Q: What surface does the nanobody cover on its target, a nucleotidyltransferase domain-containing protein from Pseudomonadota?

Target sequence: MTREAPHSEILAVLATLCERLPTTRWYGFGSFFNGRASFSDIDILAVSRDERESLDVRKALSELSSAWPIHLIVMTKDEAVETDFVARQGCRLLTGD

Starting nanobody: QVQLQESGGGLVQAGGSLRLSCAASGRTSSILVVGWFRQAPGKEREFVATVATSLNYEVYADFVKGRFTLSRDNAKNMVYLQMNSLKPEDTAVYYCGAIVKRGPSVTAGEYDYWGQGTQVTVSS

Co-folded model of the target and the binder:
Amino acid sequence: MTREAPHSEILAVLATLCERLPTTRWYGFGSFFNGRASFSDIDILAVSRDERESLDVRKALSELSSAWPIHLIVMTKDEAVETDFVARQGCRLLTGD
Amino acid sequence: QVQLQESGGGLVQAGGSLRLSCAASGRTSSILVVGWFRQAPGKEREFVATVATSLNYEVYADFVKGRFTLSRDNAKNMVYLQMNSLKPEDTAVYYCGAIVKRGPSVTAGEYDYWGQGTQVTVSS
């Protein structure tokens, strides 16, 4: 019943985060977003403009509840470039920009 | 305070196509997620597809992957389900549902509002 809509819960959480943090770029990675048949958690990358926004991202997620475990990685724009994380992990941009 | 109305169902031969519409009215700015579900006689309601109104990421149930496509017209508060390559087993009443903003917490998995449903019948 509630388990048959884990996708809807995940999307509602992400939509809430995107509304609260419109300057953050949100990506999905890992098995859930790459179409694997099984996954153990939902892998999310948040790319922030600066450290203050990174703190806001972590706070926003801690205030939301979810029945599904979310694995959050937060980094600044500069860190994302330096690590090439988006390309190396095959991240998919979740917002339309 | 959100009302949903499905339309676009009907009778179609196997292999055919239909486009279902979900029209939202009321406090539509509160909608976070729209989902499509279906229910055949004697079976439980099952998930078909879902999208958040603010994201470019649509999720489909495995059984419909590749045959069905979600789209949106946010200006008209419409969500569409394009159903192609229909099979007799797709015969069901199709419902759209919405999850709305509930303050700081998002409660897992439960849709707040549902439409009345639209019948899709696929003949062999």

A: It covers a helix near the target's N terminus, including L11 and E19, along with F32, F33 and a stretch around L94. Numbering is sequential along each chain, with no antibody scheme. All structures and outcomes here are computed, and none has been tested experimentally.

Q: Each variant is compared with the reference, the best design so far. What do T50K and Y57F do to the starting nanobody?

A: They are expected to reduce affinity sharply. In CDR2, T50 lies against target H7 and L11, and Y57 against target F32, F33, R92 and L94. The variant has no reliable pose. A charged lysine may suit that largely nonpolar patch poorly, but the pair cannot assign blame.

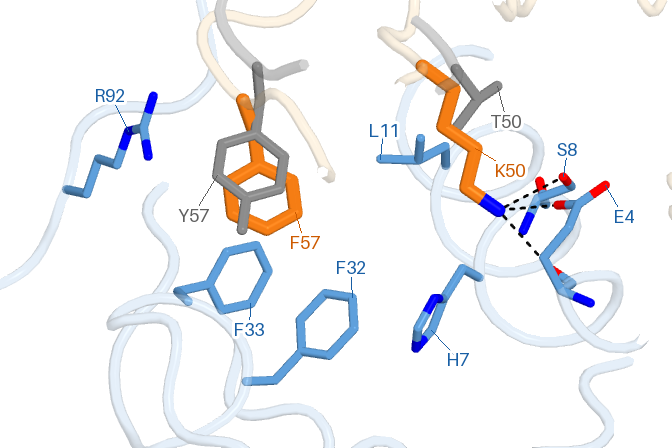
Y57F and T50K near target H7, L11, F32 and F33, with old side chains gray, new ones orange and target residues blue. These views use one predicted model apiece and draw its polar contacts as dashes; the discussion ignores those that don't recur across predictions.

Q: What about V33H with V59H?

A: These are expected to hurt badly. V33 in CDR1 and V59 in CDR2 both touch target L11, and with histidines there, no convincing complex emerges. Larger, more polar rings plausibly fit poorly around that leucine.

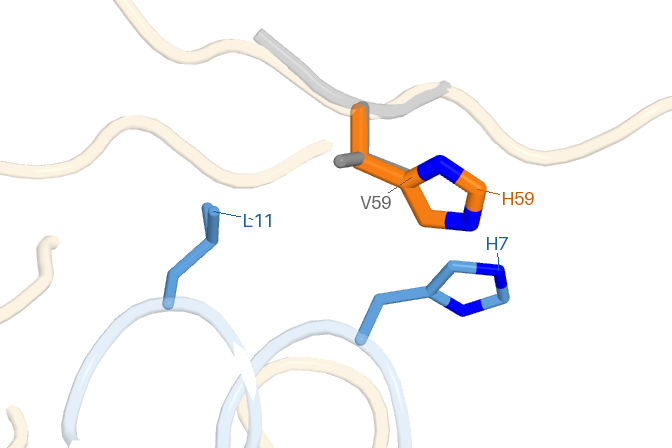
V59H, overlaid on the reference pose, beside target H7 and L11.

Q: And Y57F alone?

A: It is expected to enhance affinity, and becomes the reference. The ring keeps target F32, F33, R92 and L94 as neighbours, so the contacts do not explain the gain, though a less polar ring may suit them. This makes T50K the likely cause of the earlier loss.

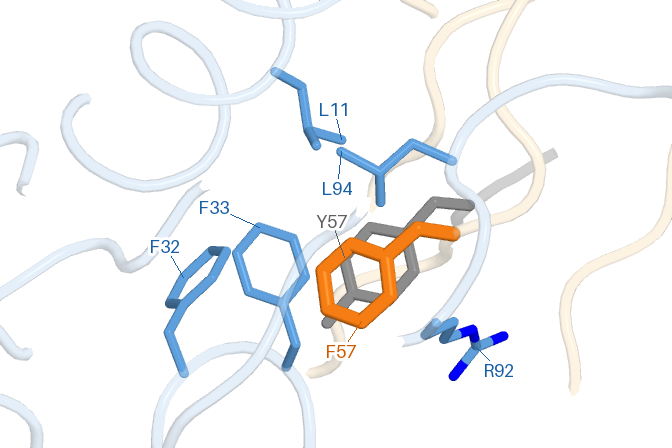
Y57F among target L11, F32, F33, R92 and L94.

Q: How does L55N fare?

A: A large drop in affinity is expected. L55 in CDR2 nestles among target L14, A15, C18 and L94, while the asparagine variant cannot be placed with confidence. This hydrophobic site probably offers a polar amide little in return for shedding water.

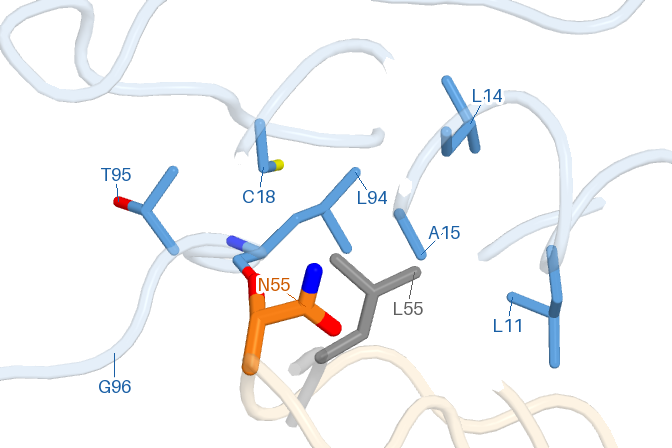
L55N beside target L11, L14, A15, C18 and L94.

Q: What happens with N56G, V59I and A108D?

A: Predicted affinity hardly moves, so the reference stays. In CDR2, G56 gives up a hydrogen bond to target R92 but keeps the backbone pairing with L94, which needs no side chain. I59 adds target F32 to its neighbours, and D108 in CDR3 only grazes target E9, as alanine does.

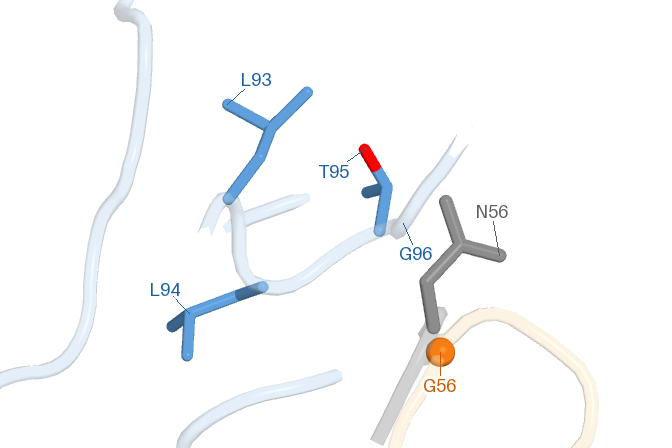
N56G alongside target L93, L94, T95 and G96.

Q: And P104F with S105K?

A: They are expected neither to help nor to hurt. In CDR3, F104 trades a backbone hydrogen bond to target R20 for packing against T16, R20, A60, E63 and L64, while K105 finds no lasting partner. Packing lost at binder F57, I99 and V106 may offset the new contacts.

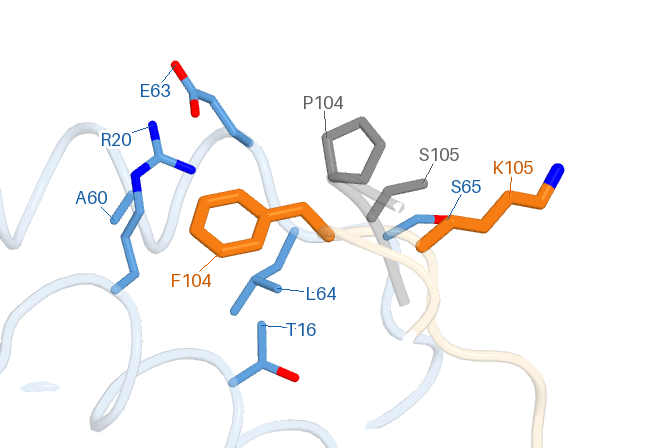
P104F and S105K near target T16, R20, E63 and L64, with the old binder overlaid on the new pose.

Q: What do L32F and V33I do?

A: Affinity is expected to stay about level. In CDR1, F32 rests on target A12 and A15, which leucine only brushes, and I33 adds target S8 to L11 and A12. Binder F57, I99 and V106 again lose some packing, so the extra bulk seems merely to redistribute contact.

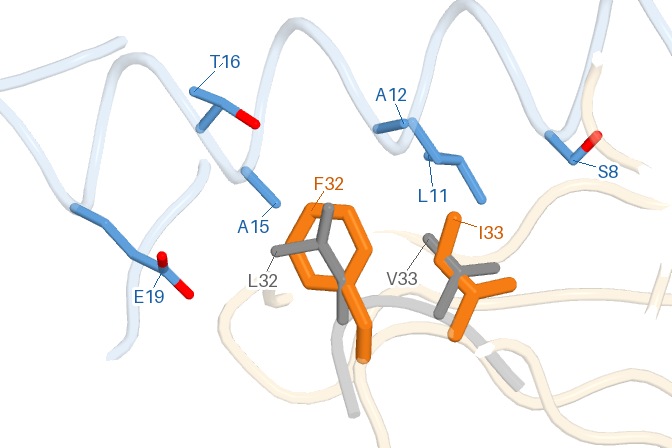
V33I and L32F against target S8, L11, A12 and A15.

Q: What about L32W, A52I and Y111Q?

A: The set is expected to hurt severely, and its pose is uncertain. L32 and CDR2's A52 lie at the edge of contact with the target helix, where larger groups might crowd it. In CDR3, Y111Q removes a ring that packs and hydrogen-bonds with target S8. Any of these could contribute.

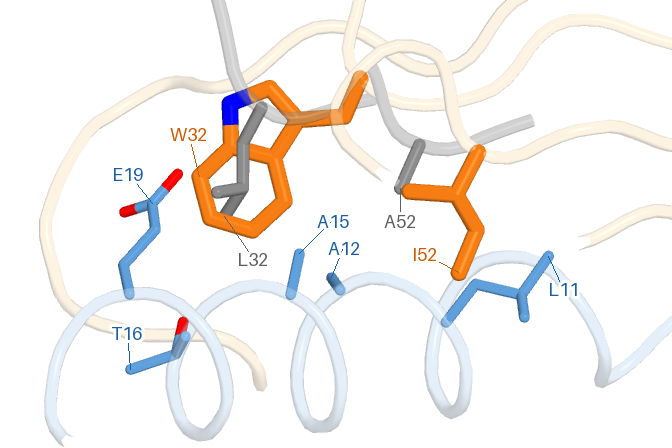
L32W and A52I near target L11, A12, A15 and T16.

Q: And V51S with A108F?

A: No real change in affinity is expected. Position 51 in CDR2 just skims target L11 with either residue. F108 spreads over target E9, A12 and V13, yet that added contact brings no net gain.

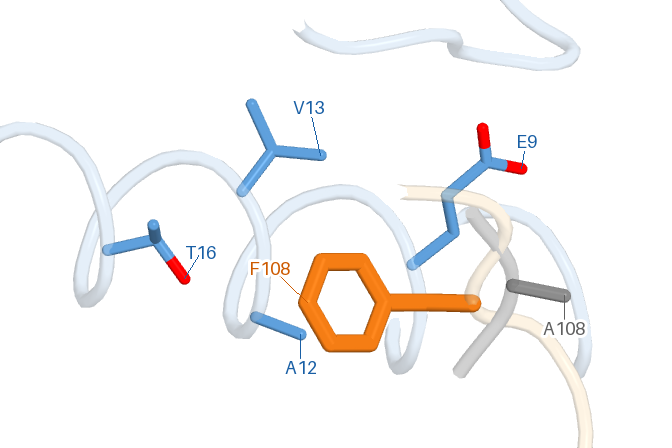
A108F beside target E9, A12, V13 and T16.

Q: How does P104H fare?

A: It is expected to leave affinity much as it is. Histidine keeps the hydrogen bond to target R20, which uses the binder's backbone and so presumably depends little on the side chain.

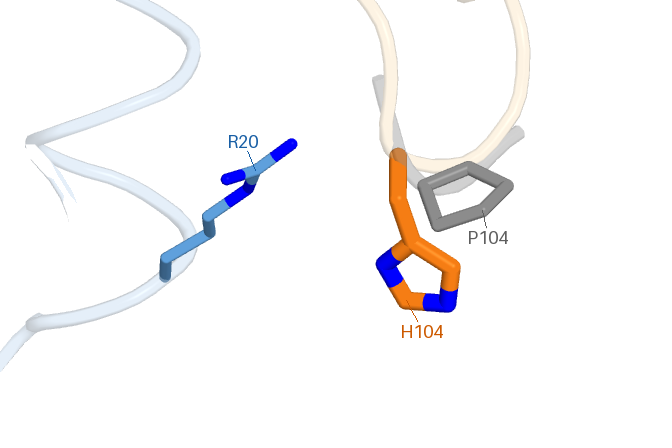
P104H next to target R20.

Q: What about E58A with K101R?

A: These are expected to help, and both carry forward. Position 58 in CDR2 has no lasting target contact either way, and R101 in CDR3 preserves lysine's salt bridge to target E19. Binder S54 gains a hydrogen bond to E19 and N56 one to the target's L93 backbone, although F57 and I99 lose some packing. The benefit may be indirect, and neither substitution can claim it alone.

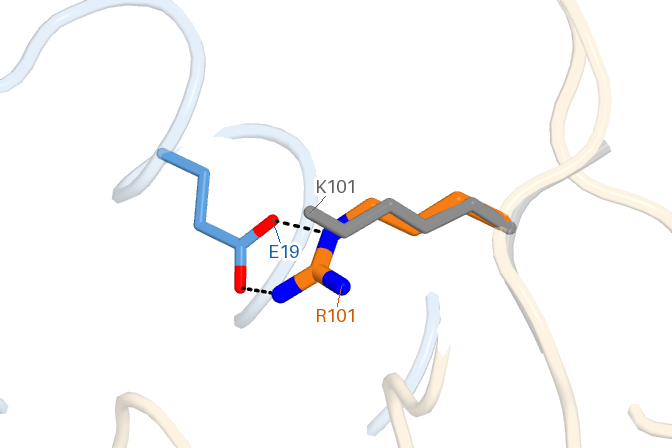
K101R facing target E19.

Q: And T53R, N56G and Y111N?

A: Together they are expected to enhance affinity, giving a new reference. R53 in CDR2 has no steady partner, G56 keeps only the backbone pairing with target L94, and N111 loses tyrosine's hydrogen bond to target S8. Binder T50 now hydrogen-bonds to S8, and V33 and I99 pack against it, while S54 releases target E19. The helix may sit more snugly, but no single substitution is shown to be responsible.

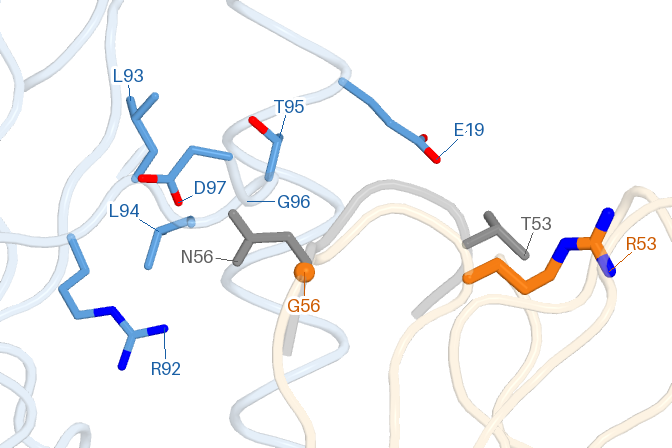
N56G and T53R with target E19, L93, L94 and T95.

Q: What do A52Y and L55T do?

A: They are expected to reduce affinity greatly, and no dependable pose is found. Tyrosine adds bulk where alanine brushes target L11 and A15. Threonine, shorter and more polar than leucine, probably fills the site between target L11, A15 and L94 poorly.

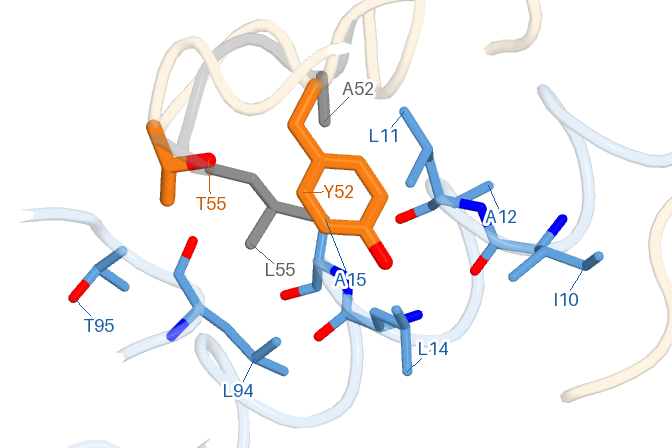
L55T and A52Y, overlaid on the reference pose, near target L11, A15 and L94.

Q: What about G35E, F57Y and V106L?

A: This combination is expected to hurt considerably. E35 in CDR1 gains a salt bridge to target R3 and a hydrogen bond to S8. Y57 bonds to the target's F32 backbone but loses L11 and L94, and L106 in CDR3 loosens from target V13. Framework residues F37, R45 and W114 also lose their hold on target E4 and A5, while binder E44 approaches the like-charged E4. The new bonds apparently cannot compensate.

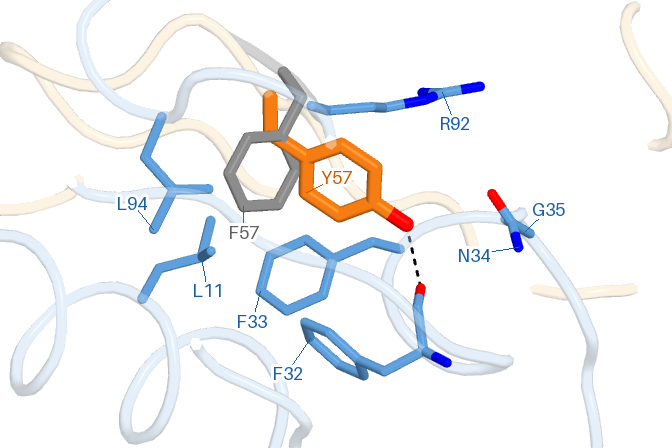
F57Y among target L11, F32, F33 and L94.

Q: And L32A?

A: It is expected to reduce affinity. Leucine touches target A12, T16 and E19 only lightly, but alanine loses even that, and binder P104's hydrogen bond to target R20 disappears. Some bulk here may help support the neighbouring loop.

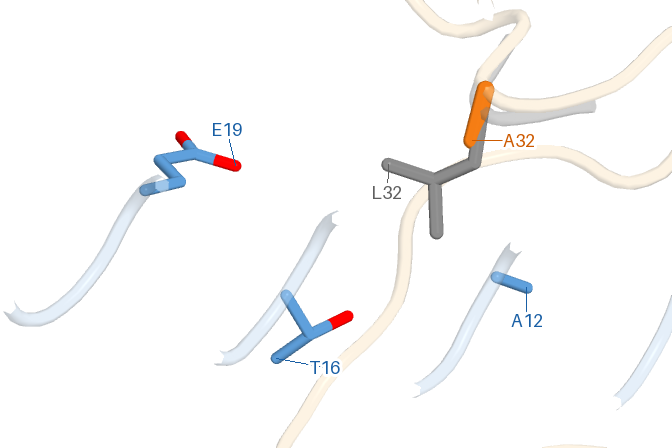
L32A near target A12, T16 and E19.

Q: How do R101G, G103D and V106N fare?

A: Predicted affinity is essentially unchanged. None of these new CDR3 residues holds the target, so the E19 salt bridge and V13 packing go, as does P104's bond to R20. Binder L32, A52 and R53 pick up target A15, L11 and E19 respectively, which may make up the difference.

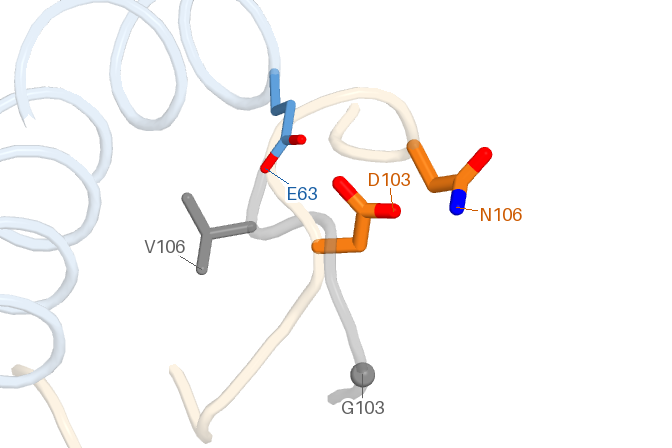
V106N and G103D with target E63, the old binder overlaid on the new pose.

Q: What happens with L32I, V33I and G56R?

A: A steep fall in affinity is expected. R56 keeps the backbone pairing and adds packing along target L93 to T95, but I33 loses target S8 and I32 merely brushes A12. The framework again lets go of target E4 and A5, suggesting a shift in how the binder sits.

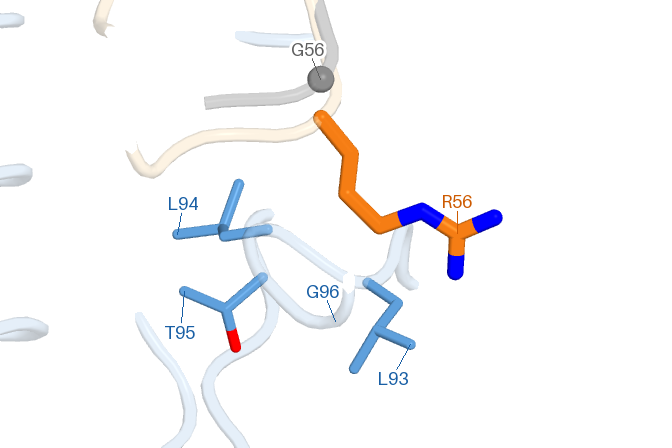
G56R alongside target L93, L94, T95 and G96.

Q: And L55Y, G56D and F57Y?

A: They are expected to hurt a great deal. Both tyrosines keep their packing and add hydrogen bonds to the target backbone, Y55 at L11 and Y57 at F32 and F33. D56, however, loses the pairing with target L94. That loss may matter, as may putting hydroxyls into hydrophobic sites.

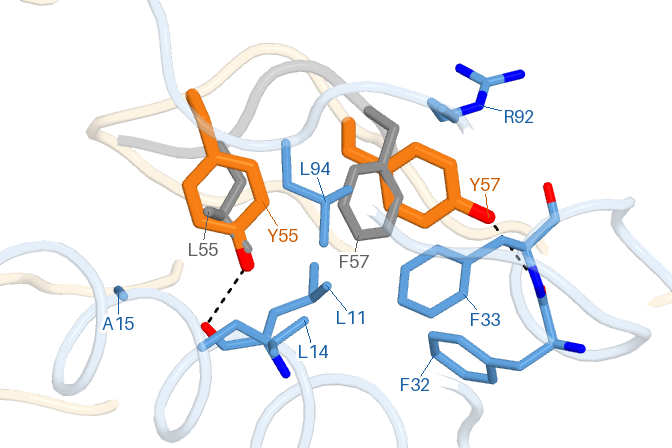
F57Y and L55Y near target L11, F32, F33 and L94.

Q: What about L32N with L55N?

A: Affinity is expected to suffer heavily, and the binder has no clear placement. Amides replace a leucine at the helix's edge and another against target L11, A15 and L94. Given its earlier effect alone, L55N could account for this.

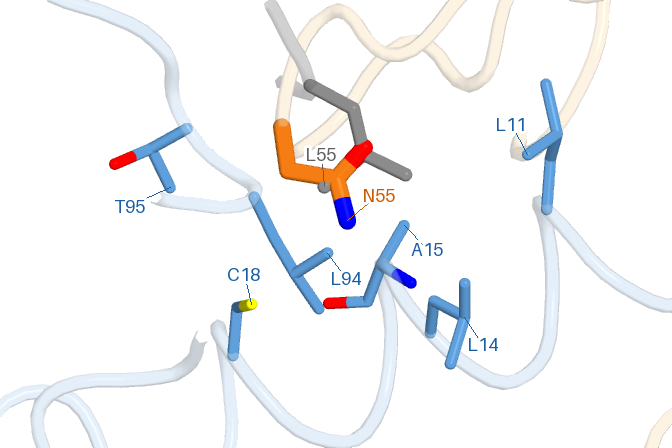
L55N, overlaid on the reference pose, beside target L11, A15 and L94.

Q: Which design comes out best?

A: The one carrying T53R, N56G, Y57F, E58A, K101R and Y111N. Its interface is confidently modelled, and it is expected to bind far better than the start.

Final sequence: QVQLQESGGGLVQAGGSLRLSCAASGRTSSILVVGWFRQAPGKEREFVATVARSLGFAVYADFVKGRFTLSRDNAKNMVYLQMNSLKPEDTAVYYCGAIVRRGPSVTAGENDYWGQGTQVTVSS

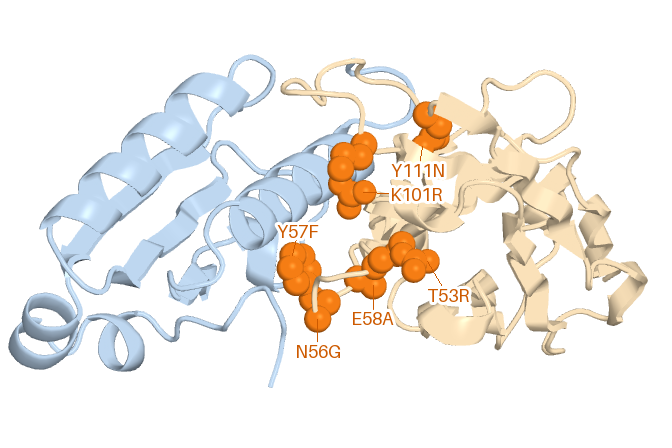
The final complex, with the target pale blue, the binder pale orange and side chains that differ from the start as orange spheres.

Q: What does this target want from a binder?

A: The predictions favor a hydrophobic core around target L11, F32, F33 and L94: leucine at binder position 55, phenylalanine at 57, and valine or isoleucine at 33 and 59. They also favor threonine at 50, hydrogen-bonded to target S8, and backbone pairing between position 56 and target L94, for which glycine suffices. Binder I99 covers target S8, E9 and A12, while framework F37, R45 and W114 hold target E4 and A5. Position 32 appears to need some bulk. The CDR3 stretch from 101 to 108 is more forgiving, and even its salt bridge to target E19 seems replaceable.

The clearest thing to avoid is asparagine at 55. Other polar or charged replacements in the core, and bulky residues at 52, look risky too, though that evidence comes from combined substitutions. Extra contacts are no guarantee of higher predicted affinity, especially when existing ones are displaced.